Reading an antibody interface on a VOC domain protein, one variant at a time

The target is a VOC domain-containing protein from Sphingomonadales, and the sequence shown may be one domain of it.
Target sequence: MQVKGISWVGVGTDAFQPTLDFFTTVLGLETKIVDPRGVAMLTVGDGQILELFGPGTGGRALTSPPVIAFEVDDVCAAHAELIAKGVEVIGDIGTWNGFEWLYFRGPDDHIYAVKKTPPPGWEETA
The binder is an antibody Fv, a heavy variable domain (H:) paired with a light one (L:).
Starting binder sequence: VH: QVQLKQSGPGLVQPSQSLSITCTVSGFSLTSNRVHWVRQSPGKGLEWLGVIYLDGLTNYNTPFTSRLSINKDNSKSQVFFKMNSLQSNDTAIYYCARRETGLTTGFAYWGQGTLVTVSA VL: DILLTQSPVILSVSPGERVSFSCRASQSLSKNLHWYQQRTNGSPRLLIKYASTLESGIPSRFSGSGSGTDFTLSINSVESEDIADYYCQQNHNGRYTFGAGTKLELK

Co-folded model of the target and the binder:
């Protein structure tokens, strides 16, 4: 695989709304998606995403502590390469609205991810 | 100096639950995973599941509906619970720790807990 | 799941002889295979990790070799303390399986 950069950070918290308010009002981050069930995606820098996961959401347990994702062109190929190199992956490749991702454990047992971000405009079909 | 000490042997009635406590020393549950393995005459050594440093779990497929692994980091204790035991669940149950790094083996084992499920 | 097939089921040898244990995997493991010794009433003891790396404190008469699907554990001069069961184990992608074991006994 070829890593193109860090494109995403996942942050799990039990204090969803106060943390979302802090990111928007204190740090000035703009929201792209807010799901009232406790998931928010915020814009960071030049198209990078911070995703906030509250209680009862699928990402909450995986992203505490926060998880960085490395951008790759082909998550399926990255999956095969990680397995071949003895890396323990977590679950299956996830897909949503053109996003693809895969969580894995590093040698320190911390969670990391690889991700493919769809072209700009993906939020229109969310 | 790494040690895993298990709660003692048990006799369990059919359909009842099994609970084993694994108390660890010489390492922290906040930086190390703990595995569970059993050994039976019928199936030999059989991996049951793992609890990771972050509290996530992964269970072997036949056990997903009846296995629960939890822990208390401050007490250095891992709790193994399996429901709905039958006679073929008679085995020695182990907690074990693998070495850190990629693709490593189980370097540290508890003493084992003999569990007998009455027929 | 990856099946590990160990052969033979029983090895009977005299002290001082060389002995080899076979483990065959149902798919390639690269070198992600480990060997254990288990004496009567004991917990498993890690001998060899990652196909060929000797675990600290294990006597140098033990060695491991192989990659892919065919793996070998060897004892170059068997001692009486080596009477035990020997198991191979793999952990491809966080899924762990063991072979059925080979019993070593002395004549």
């Amino acid at each position: 695989m070829q890593v193109k950069g860090i494109s995403w950070v996942g942050v799990g918290t039990d204090a969803f709304q106060p943390t979302l308010d802090f990111f928007t009002t204190v740090l000035g981050l703009e929201t792209k998606i807010v799901d009232p069930r406790g998931v928010a995606m915020l814009t960071v820098g030049d198209g990078q995403i911070l995703e906030l996961f509250g209680p009862g959401t699928g990402g909450r347990a995986l992203t505490s502590p926060p998880v960085i994702a490395f951008e790759v062109d082909d998550v399926c190929a990255a999956h095969a390469e990680l397995i071949a190199k003895g890396v323990e992956v977590i679950g299956d490749i996830g897909t949503w609205n053109g996003f693809e991702w895969l969580y894995f454990r590093g040698p320190d047992d911390h969670i990391y991810a690889v991700k493919k971000t769809p072209p700009p405009g993906w939020e229109e079909t969310a | 100096q790494v040690q895993l000490k298990q709660s003692g042997p048990g006799l369990v009635q059919p359909s009842q639950s099994l609970s084993i406590t694994c108390t660890v020393s010489g390492f922290s549950l906040t930086s190390n995973r703990v595995h569970w393995v059993r050994q039976s005459p019928g199936k030999g050594l059989e991996w049951l599941g793992v609890i990771y440093l972050d509290g996530l779990t992964n269970y072997n497929t036949p056990f997903t509906s009846r296995l629960s692994i939890n822990k208390d980091n401050s007490k250095s204790q891992v709790f193994f619970k399996m429901n709905s035991l039958q006679s073929n669940d008679t085995a020695i149950y182990y907690c074990a720790r693998r070495e850190t790094g990629l693709t490593t083996g189980f370097a540290y084992w508890g003493q084992g807990t003999l569990v007998t499920v009455s027929a | 799941d990856i099946l590990l097939t160990q052969s033979p089921v029983i090895l009977s040898v005299s002290p001082g002889e060389r002995v080899s244990f076979s483990c065959r995997a149902s798919q390639s493991l690269s070198k992600n295979l480990h060997w254990y010794q288990q004496r009567t009433n004991g917990s498993p003891r890690l001998l060899i990790k990652y196909a060929s790396t000797l675990e600290s404190g294990i006597p140098s008469r033990f060695s491991g070799s192989g990659s892919g699907t065919d793996f070998t554990l060897s004892i170059n001069s068997v001692e009486s303390e080596d009477i035990a069961d020997y198991y191979c184990q793999q952990n491809h992608n966080g899924r762990y399986t063991f072979g059925a074991g080979t019993k070593l006994e002395l004549k």

Every structure and every verdict on binding here is computed from predicted models; nothing has been measured. Residues are numbered sequentially along each chain as shown, not by an antibody numbering scheme.

The modelled site mixes charge with small greasy patches. Target Glu88 sits in a loop, and target Arg105 and Asp109 lie on strands. At the start, H:Arg33 forms salt bridges with Glu88 and Asp109, H:Asp54 pairs with Arg105, and H:Arg98 pairs with Asp109. Around this charged centre, the heavy chain also touches target Ala61, Val87 and Pro107, while the light chain reaches target Ile83 on a helix. Each variant below is compared with the parent, meaning the best design so far.

Problem: H:Arg98 to Val and H:Gly101 to Asn both fall in CDR-H3, the third heavy-chain loop. Could this pair of substitutions boost the avidity of the binder for the target?

Solution: No, the pair is predicted to reduce binding, by a large margin, so the parent stays. In the parent, H:Arg98 forms a salt bridge with target Asp109, and H:Gly101 shares a backbone-to-backbone hydrogen bond with target Pro107. The model finds no dependable placement for the variant, so its new contacts cannot be read. Val has no charge to offer Asp109, which may contribute, but the two changes are not separated.

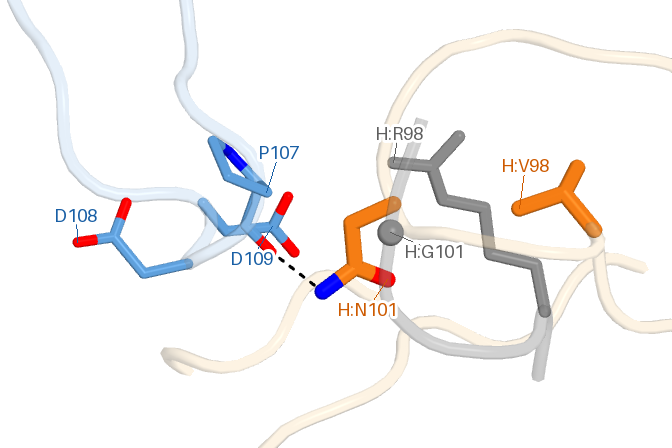
Close-up of H:Arg98 to Val and H:Gly101 to Asn near target Pro107, Asp108 and Asp109, with old side chains in gray, new ones in orange and target residues in blue. Throughout, dashed lines are the polar contacts of just the one model drawn; only those that persist from model to model count as bonds in the text.

Problem: H:Arg33 to Phe lies in CDR-H1 and H:Tyr52 to Asp in CDR-H2. When comparing with the parent, has this variant improved binding to the target?

Solution: No, predicted binding has declined, and heavily; the parent is kept. H:Arg33 bridges target Glu88 and Asp109, while H:Tyr52 hydrogen-bonds to Glu88 and packs against Glu88 and Arg105. The variant's own pose is too uncertain to interpret. One inference is charge: the pair removes a positive residue facing two acids and adds a negative one beside Glu88.

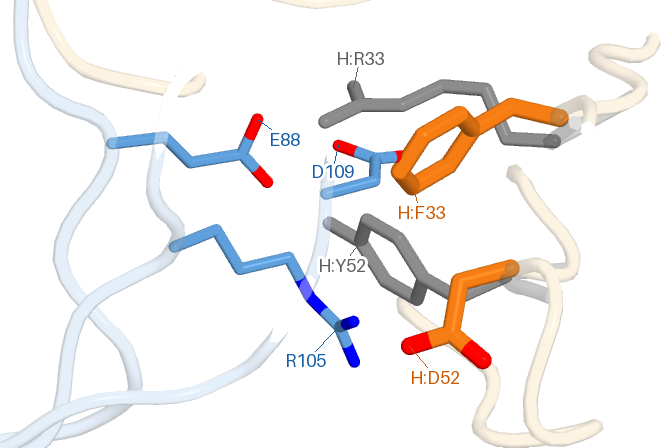
H:Arg33 to Phe and H:Tyr52 to Asp, with the variant laid onto the parent's pose, beside target Glu88, Arg105 and Asp109.

Problem: Two CDR-H1 substitutions come together, H:Ser31 to Gly and H:Arg33 to Gln. Would you expect them to destabilise the binder–target complex?

Solution: Yes, the complex is likely destabilised, and strongly, so this variant is dropped. H:Ser31 has no steady contact with the target in the parent, whereas H:Arg33 holds its two salt bridges. Gln is polar but uncharged, so it cannot replace them, which probably matters here. The prediction gives no reliable view of what either new residue does.

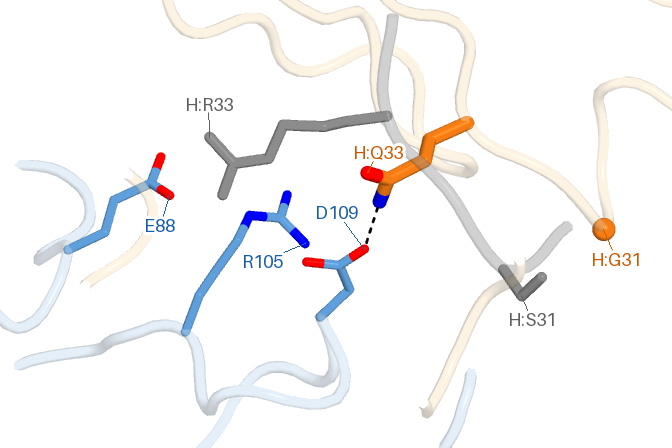
H:Ser31 to Gly and H:Arg33 to Gln near target Glu88, Arg105 and Asp109.

Problem: H:Leu56 to Thr, in CDR-H2, is joined by L:Arg95 to Lys, in CDR-L3. Could this variant boost the avidity of the binder for the target?

Solution: No, it is predicted to reduce binding by a wide margin, and the parent carries on. H:Leu56 packs against target Ala61, while L:Arg95 makes no steady contact. Thr is smaller and more polar than Leu, so a weaker greasy contact is a plausible part of the loss. With the variant's placement unresolved, that remains a guess.

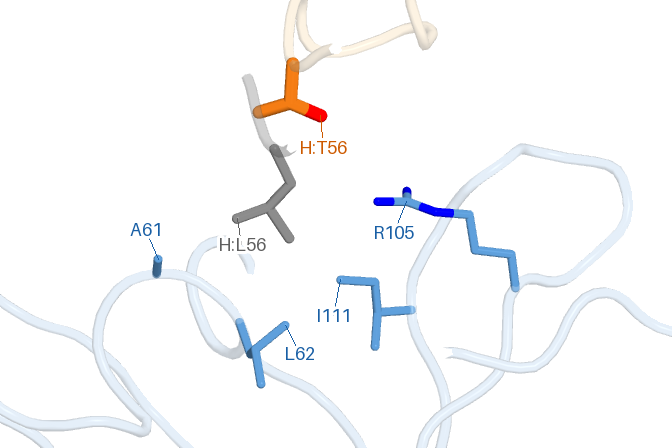
H:Leu56 to Thr near target Ala61, Leu62, Arg105 and Ile111.

Problem: H:Arg33 to Trp, in CDR-H1, is combined with L:His92 to Ile, in CDR-L3. Is this variant better than the parent at binding the target?

Solution: No, binding has declined sharply in the prediction, and the parent remains. In the parent, H:Arg33 holds salt bridges to target Glu88 and Asp109, and L:His92 packs against target Ile83. Trp is large and aromatic but carries no charge to answer the two acids, a likely handicap. The modelled pose is not trustworthy enough to show whether Ile helps on the light-chain side.

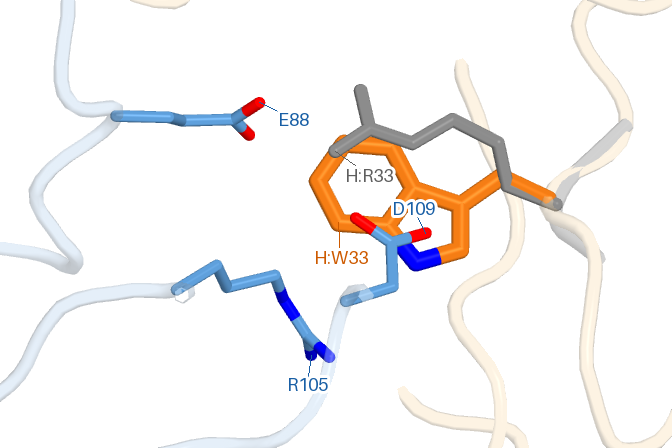
H:Arg33 to Trp, laid onto the parent's pose, beside target Glu88, Arg105 and Asp109.

Problem: Three substitutions fall in CDR-H2, H:Leu53 to Val, H:Asp54 to Asn and H:Leu56 to Ala, and one in CDR-L3, L:Asn93 to Arg. Would you expect them to destabilise the binder–target complex?

Solution: Yes, the complex is likely destabilised to a large degree; the parent is unchanged. Before the edits, H:Leu53 packs on target Asp109, H:Asp54 pairs with Arg105, H:Leu56 packs on Ala61, and L:Asn93 packs on Ile83 and hydrogen-bonds to the backbone of Val89. Asn lacks the charge that Asp offers Arg105, one likely cost among several. No settled pose emerges, so the blame cannot be divided.

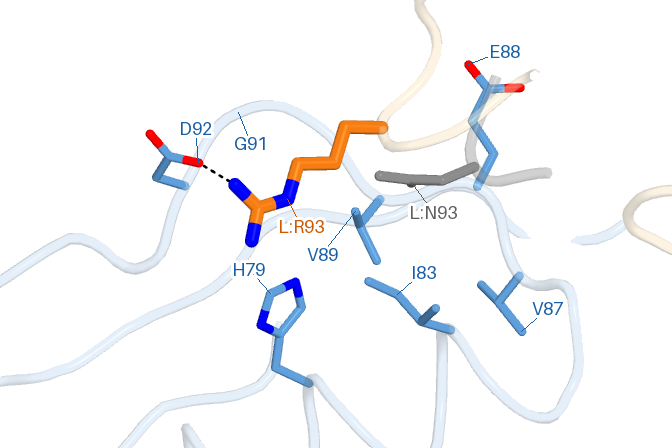
L:Asn93 to Arg among target His79, Ile83, Val87, Glu88, Val89, Gly91 and Asp92.

Problem: H:Leu56 to Thr, in CDR-H2, appears with H:Leu102 to Pro, in CDR-H3. Could this variant boost the avidity of the binder for the target?

Solution: No, it is predicted to reduce binding, again by a large step, and is not carried forward. Both leucines make greasy contacts in the parent: H:Leu56 with target Ala61, H:Leu102 with target Val87 and Pro107. Pro is a rigid residue, and may not suit the loop's shape. The model cannot place this variant with confidence, so neither change can be singled out.

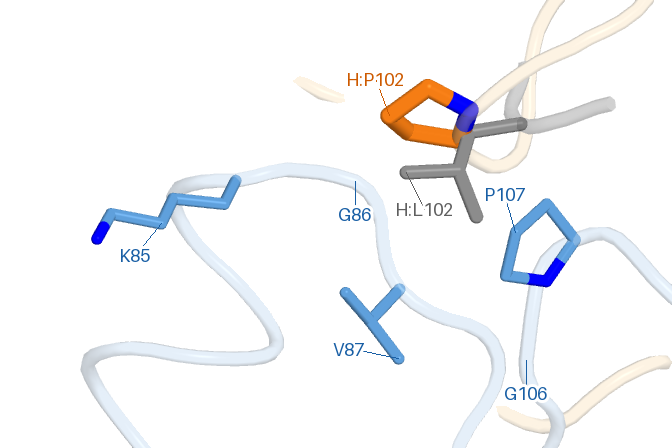
H:Leu102 to Pro near target Lys85, Gly86, Val87, Gly106 and Pro107.

Problem: Four heavy-chain substitutions arrive at once: H:Asn32 to His in CDR-H1, H:Leu56 to Thr and H:Asn58 to Asp in CDR-H2, and H:Gly101 to Pro in CDR-H3. Does this variant improve on the parent's binding?

Solution: No, predicted binding has declined by a large amount, and the parent holds its place. H:Asn32 and H:Asn58 have no steady target contacts to lose. H:Leu56 does, against target Ala61, and H:Gly101 has its backbone hydrogen bond with Pro107. Swapping flexible Gly for rigid Pro could disturb that bond, but the variant's uncertain pose leaves this untested.

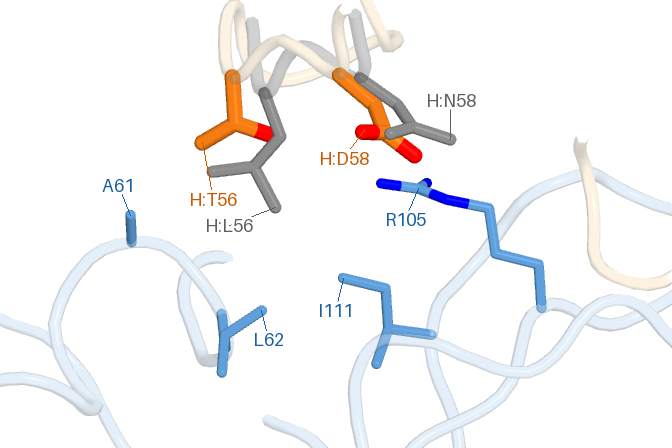
H:Leu56 to Thr and H:Asn58 to Asp, laid onto the parent's pose, near target Ala61, Leu62, Arg105 and Ile111.

Problem: H:Arg33 to Lys, in CDR-H1, is paired with L:Asn93 to Tyr, in CDR-L3. Would you expect this variant to destabilise the binder–target complex?

Solution: Yes, the complex is likely destabilised, and badly, so the parent stays. Lys keeps the positive charge that H:Arg33 presents to target Glu88 and Asp109, so loss of charge cannot explain this result. L:Asn93, for its part, packs on Ile83 and hydrogen-bonds to the Val89 backbone in the parent. Without a dependable pose, the contacts do not show which change does the harm.

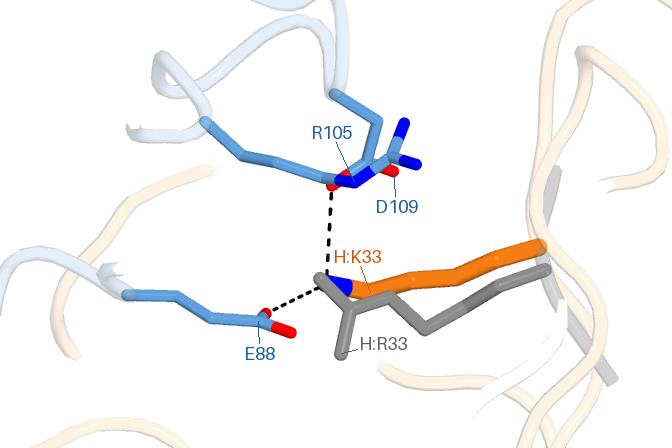
H:Arg33 to Lys near target Glu88, Arg105 and Asp109.

Problem: H:Tyr52 to Ser in CDR-H2 and H:Gly101 to Phe in CDR-H3 come with L:Gly94 to Asn and L:Tyr96 to Phe in CDR-L3. Could this variant boost the avidity of the binder for the target?

Solution: No, it is predicted to reduce binding a great deal; nothing is carried forward. L:Gly94 and L:Tyr96 only graze target Glu88. H:Tyr52 does more, with a hydrogen bond to Glu88 and packing on Glu88 and Arg105, and H:Gly101 bonds to the Pro107 backbone. Ser keeps a hydroxyl but has no aromatic ring, which may be part of the problem. The variant's contacts themselves are unresolved.

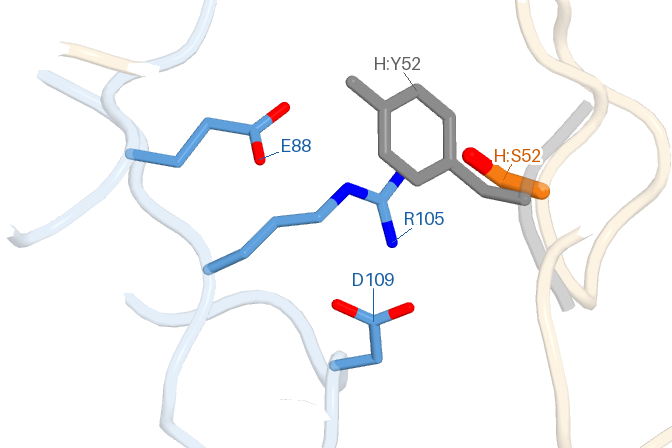
H:Tyr52 to Ser, laid onto the parent's pose, beside target Glu88, Arg105 and Asp109.

Problem: H:Tyr52 to Glu in CDR-H2, H:Thr100 to Tyr in CDR-H3, and L:Asn93 to Ile and L:Gly94 to Ile in CDR-L3 are made together. Compared with the parent, is binding to the target improved?

Solution: No, binding has declined markedly in the prediction, and the parent is retained. H:Thr100 and L:Gly94 have only slight contacts, with target Pro107 and Glu88 respectively. H:Tyr52 and L:Asn93 are the better-connected residues being replaced. Glu at position 52 would put a negative charge beside Glu88, a likely source of repulsion, though no firm pose confirms it.

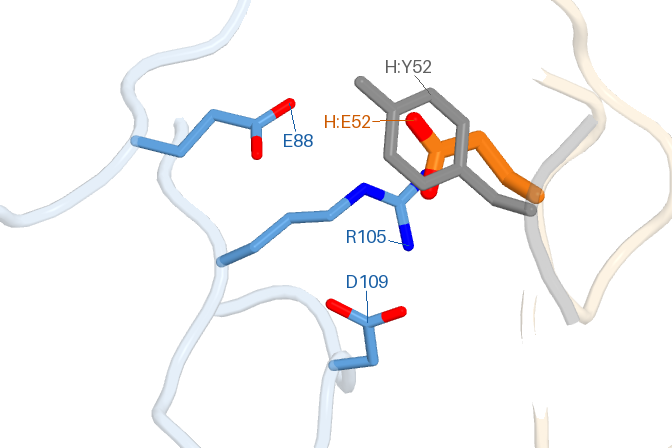
H:Tyr52 to Glu, laid onto the parent's pose, beside target Glu88, Arg105 and Asp109.

Problem: H:Leu53 to Thr, in CDR-H2, is combined with H:Thr103 to Asn, in CDR-H3. Would you expect these substitutions to destabilise the binder–target complex?

Solution: No, the complex is likely stabilised, and this variant becomes the new parent. H:Leu53 merely packs on target Asp109; H:Thr53 still packs there and adds hydrogen bonds to Asp109 from both its backbone and its side chain. H:Thr103 has little contact with target Gly86, while H:Asn103 hydrogen-bonds to the Gly86 backbone. Polar side chains plausibly suit both spots better, but the pair shares the credit.

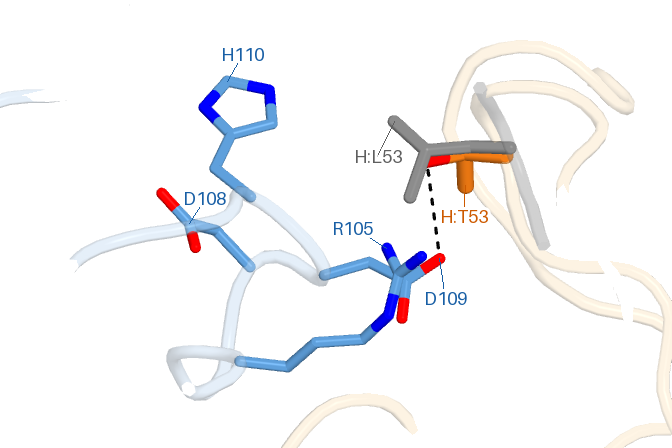
H:Leu53 to Thr near target Arg105, Asp108, Asp109 and His110.

Problem: H:Asp54 to Glu, in CDR-H2, is joined by H:Asn103 to Tyr, in CDR-H3. Could this variant boost the avidity of the binder for the target?

Solution: No, it is predicted to reduce binding by a large margin, and the parent is kept. This time the contacts are readable. H:Glu54 keeps the salt bridge to target Arg105 but brings its negative charge close to Asp109. H:Tyr103 hydrogen-bonds to the backbone of Lys85 instead of Gly86, and L:His92 gains packing on Ala84. Repulsion between the two acids may outweigh these gains, though the position 103 change could also contribute.

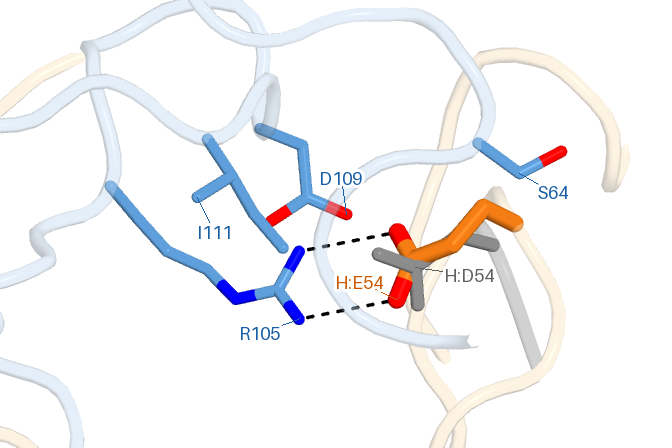
H:Asp54 to Glu near target Ser64, Arg105, Asp109 and Ile111.

Problem: H:Tyr52 to Phe, in CDR-H2, is paired with H:Leu102 to Val, in CDR-H3. Has this variant improved binding to the target relative to the parent?

Solution: No, predicted binding has declined, clearly but less drastically than a collapse, and the parent stands. H:Phe52 keeps the packing on target Glu88, Arg105 and Asp109 but loses the hydrogen bond to Glu88, because Phe has no hydroxyl. That may well account for the loss. H:Val102 packs on Gly86, Val87 and Pro107, where H:Leu102 packs on Pro107 alone, so the contacts show no cost there.

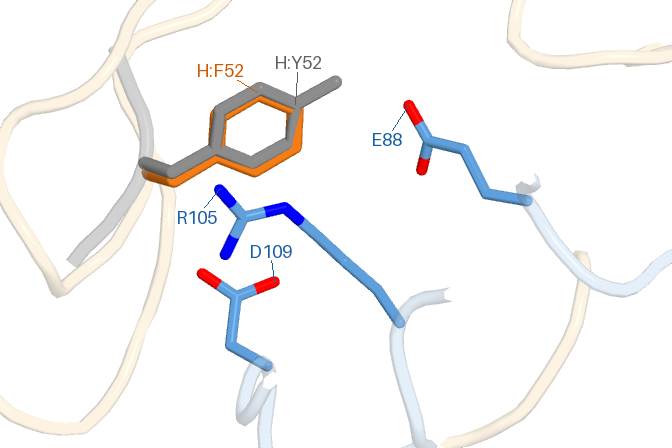
H:Tyr52 to Phe beside target Glu88, Arg105 and Asp109.

Problem: H:Tyr52 to Ile and H:Leu56 to Pro in CDR-H2, H:Gly101 to Leu in CDR-H3 and L:His92 to Phe in CDR-L3 form one variant. Would you expect it to destabilise the binder–target complex?

Solution: Yes, the complex is likely destabilised, and severely, so the parent is untouched. In this parent, H:Leu56, H:Gly101 and L:His92 make only light contacts, while H:Tyr52 both hydrogen-bonds to target Glu88 and packs on Glu88, Arg105 and Asp109. Ile can offer neither a hydroxyl nor an aromatic ring, a probable handicap. The model commits to no placement, so the other three changes stay under suspicion.

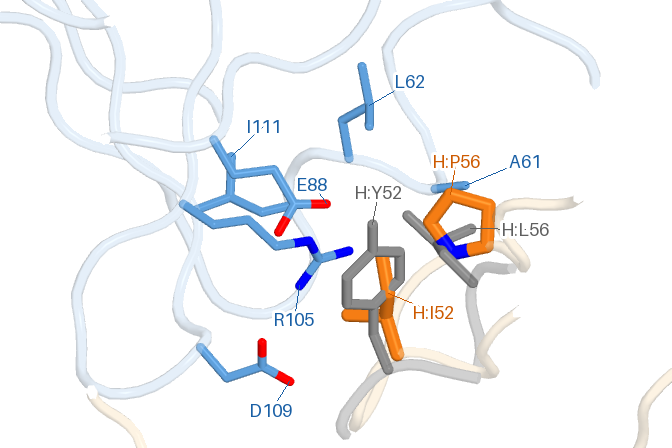
H:Tyr52 to Ile and H:Leu56 to Pro, laid onto the parent's pose, near target Ala61, Leu62, Glu88, Arg105, Asp109 and Ile111.

Problem: H:Thr100 to Lys and H:Phe106 to Leu, in CDR-H3, are made alongside L:Ser30 to Asn and L:Lys31 to Glu, in CDR-L1. Could this variant boost the avidity of the binder for the target?

Solution: Yes, it is predicted to boost binding, and it becomes the parent. L:Ser30 has no steady contact, whereas L:Asn30 hydrogen-bonds to the backbone of target Ala84. Unchanged L:Asn93 also gains hydrogen bonds to the backbones of Gly86 and Val87. H:Lys100 still only brushes Pro107, and positions H:106 and L:31 touch nothing steadily before or after. The new light-chain bonds may explain the gain, but the four changes are not separated.

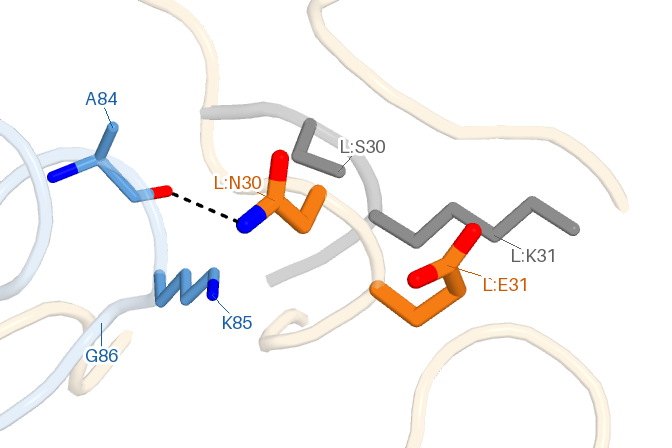
L:Ser30 to Asn and L:Lys31 to Glu near target Ala84, Lys85 and Gly86.

Problem: H:Asn32 to His, in CDR-H1, is combined with H:Thr53 to Ser, in CDR-H2. When comparing with the parent, has this variant improved binding to the target?

Solution: Yes, binding has improved in the prediction, and the variant is carried forward. H:Thr53 packs on target Asp109 and hydrogen-bonds to it through its backbone. H:Ser53 keeps both contacts and adds a side-chain hydrogen bond to Asp109, a plausible reason for the gain. Position H:32 has no steady contact with either residue, so any part it plays is not visible.

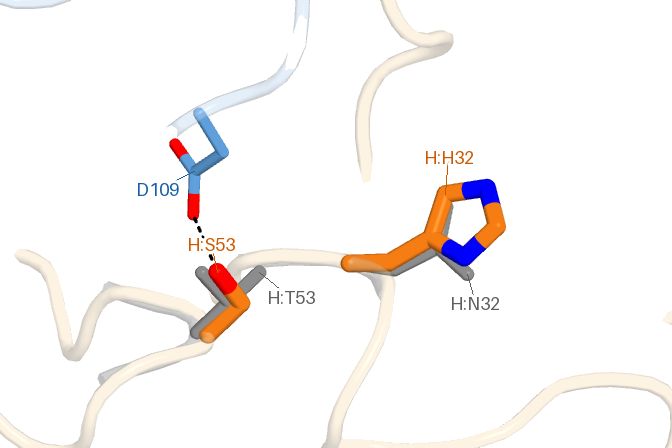
H:Asn32 to His and H:Thr53 to Ser near target Asp109.

This last variant is the best design overall, and its predicted binding is far better than the starting binder's. It differs from the start by H:Asn32 to His, H:Leu53 to Ser, H:Thr100 to Lys, H:Thr103 to Asn, H:Phe106 to Leu, L:Ser30 to Asn and L:Lys31 to Glu.
Final binder sequence: VH: QVQLKQSGPGLVQPSQSLSITCTVSGFSLTSHRVHWVRQSPGKGLEWLGVIYSDGLTNYNTPFTSRLSINKDNSKSQVFFKMNSLQSNDTAIYYCARREKGLNTGLAYWGQGTLVTVSA VL: DILLTQSPVILSVSPGERVSFSCRASQSLNENLHWYQQRTNGSPRLLIKYASTLESGIPSRFSGSGSGTDFTLSINSVESEDIADYYCQQNHNGRYTFGAGTKLELK

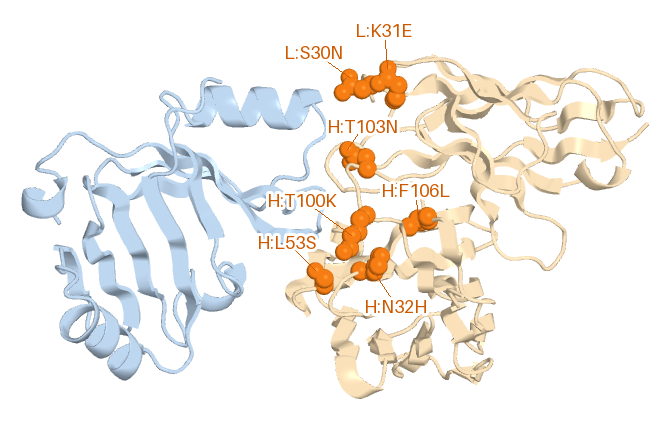
The whole final complex, with the target in pale blue, the binder in pale orange and the side chains that differ from the start shown as orange spheres.

What does this target want from a binder? The predictions favor a charged and polar heavy-chain centre facing target Glu88, Arg105 and Asp109. Position H:33 favors Arg: Phe, Gln, Trp and even Lys all accompany large losses, though each came with another change. Position H:52 favors Tyr, which combines a ring with a hydroxyl. Phe, which keeps the ring, accompanies a smaller loss than Asp, Ser, Glu or Ile. Position H:54 favors Asp, since Asn lacks the charge and Glu brings its own too near Asp109. At H:53, a small hydroxyl side chain, Thr and then Ser, appears in improved designs.

Around that centre, the predictions favor leaving H:Leu56 and H:Gly101 alone, as every variant changing either falls far, always in company. H:Arg98 also looks worth keeping, on the evidence of one paired trial. At H:102, Leu is the safer choice over Pro or Val, again without an isolated test. Asn at H:103 and L:30 fits a pattern of polar side chains reaching the target's backbone at Gly86 and Ala84. L:Asn93 does similar work, and Arg, Tyr and Ile there all coincide with large losses.

The things to avoid are extra negative charge near Glu88 or Asp109, uncharged replacements for the residues that form salt bridges, and bulk or rigidity at H:Gly101. Most of these lessons come from combined substitutions, so they are best treated as leads for single-change tests.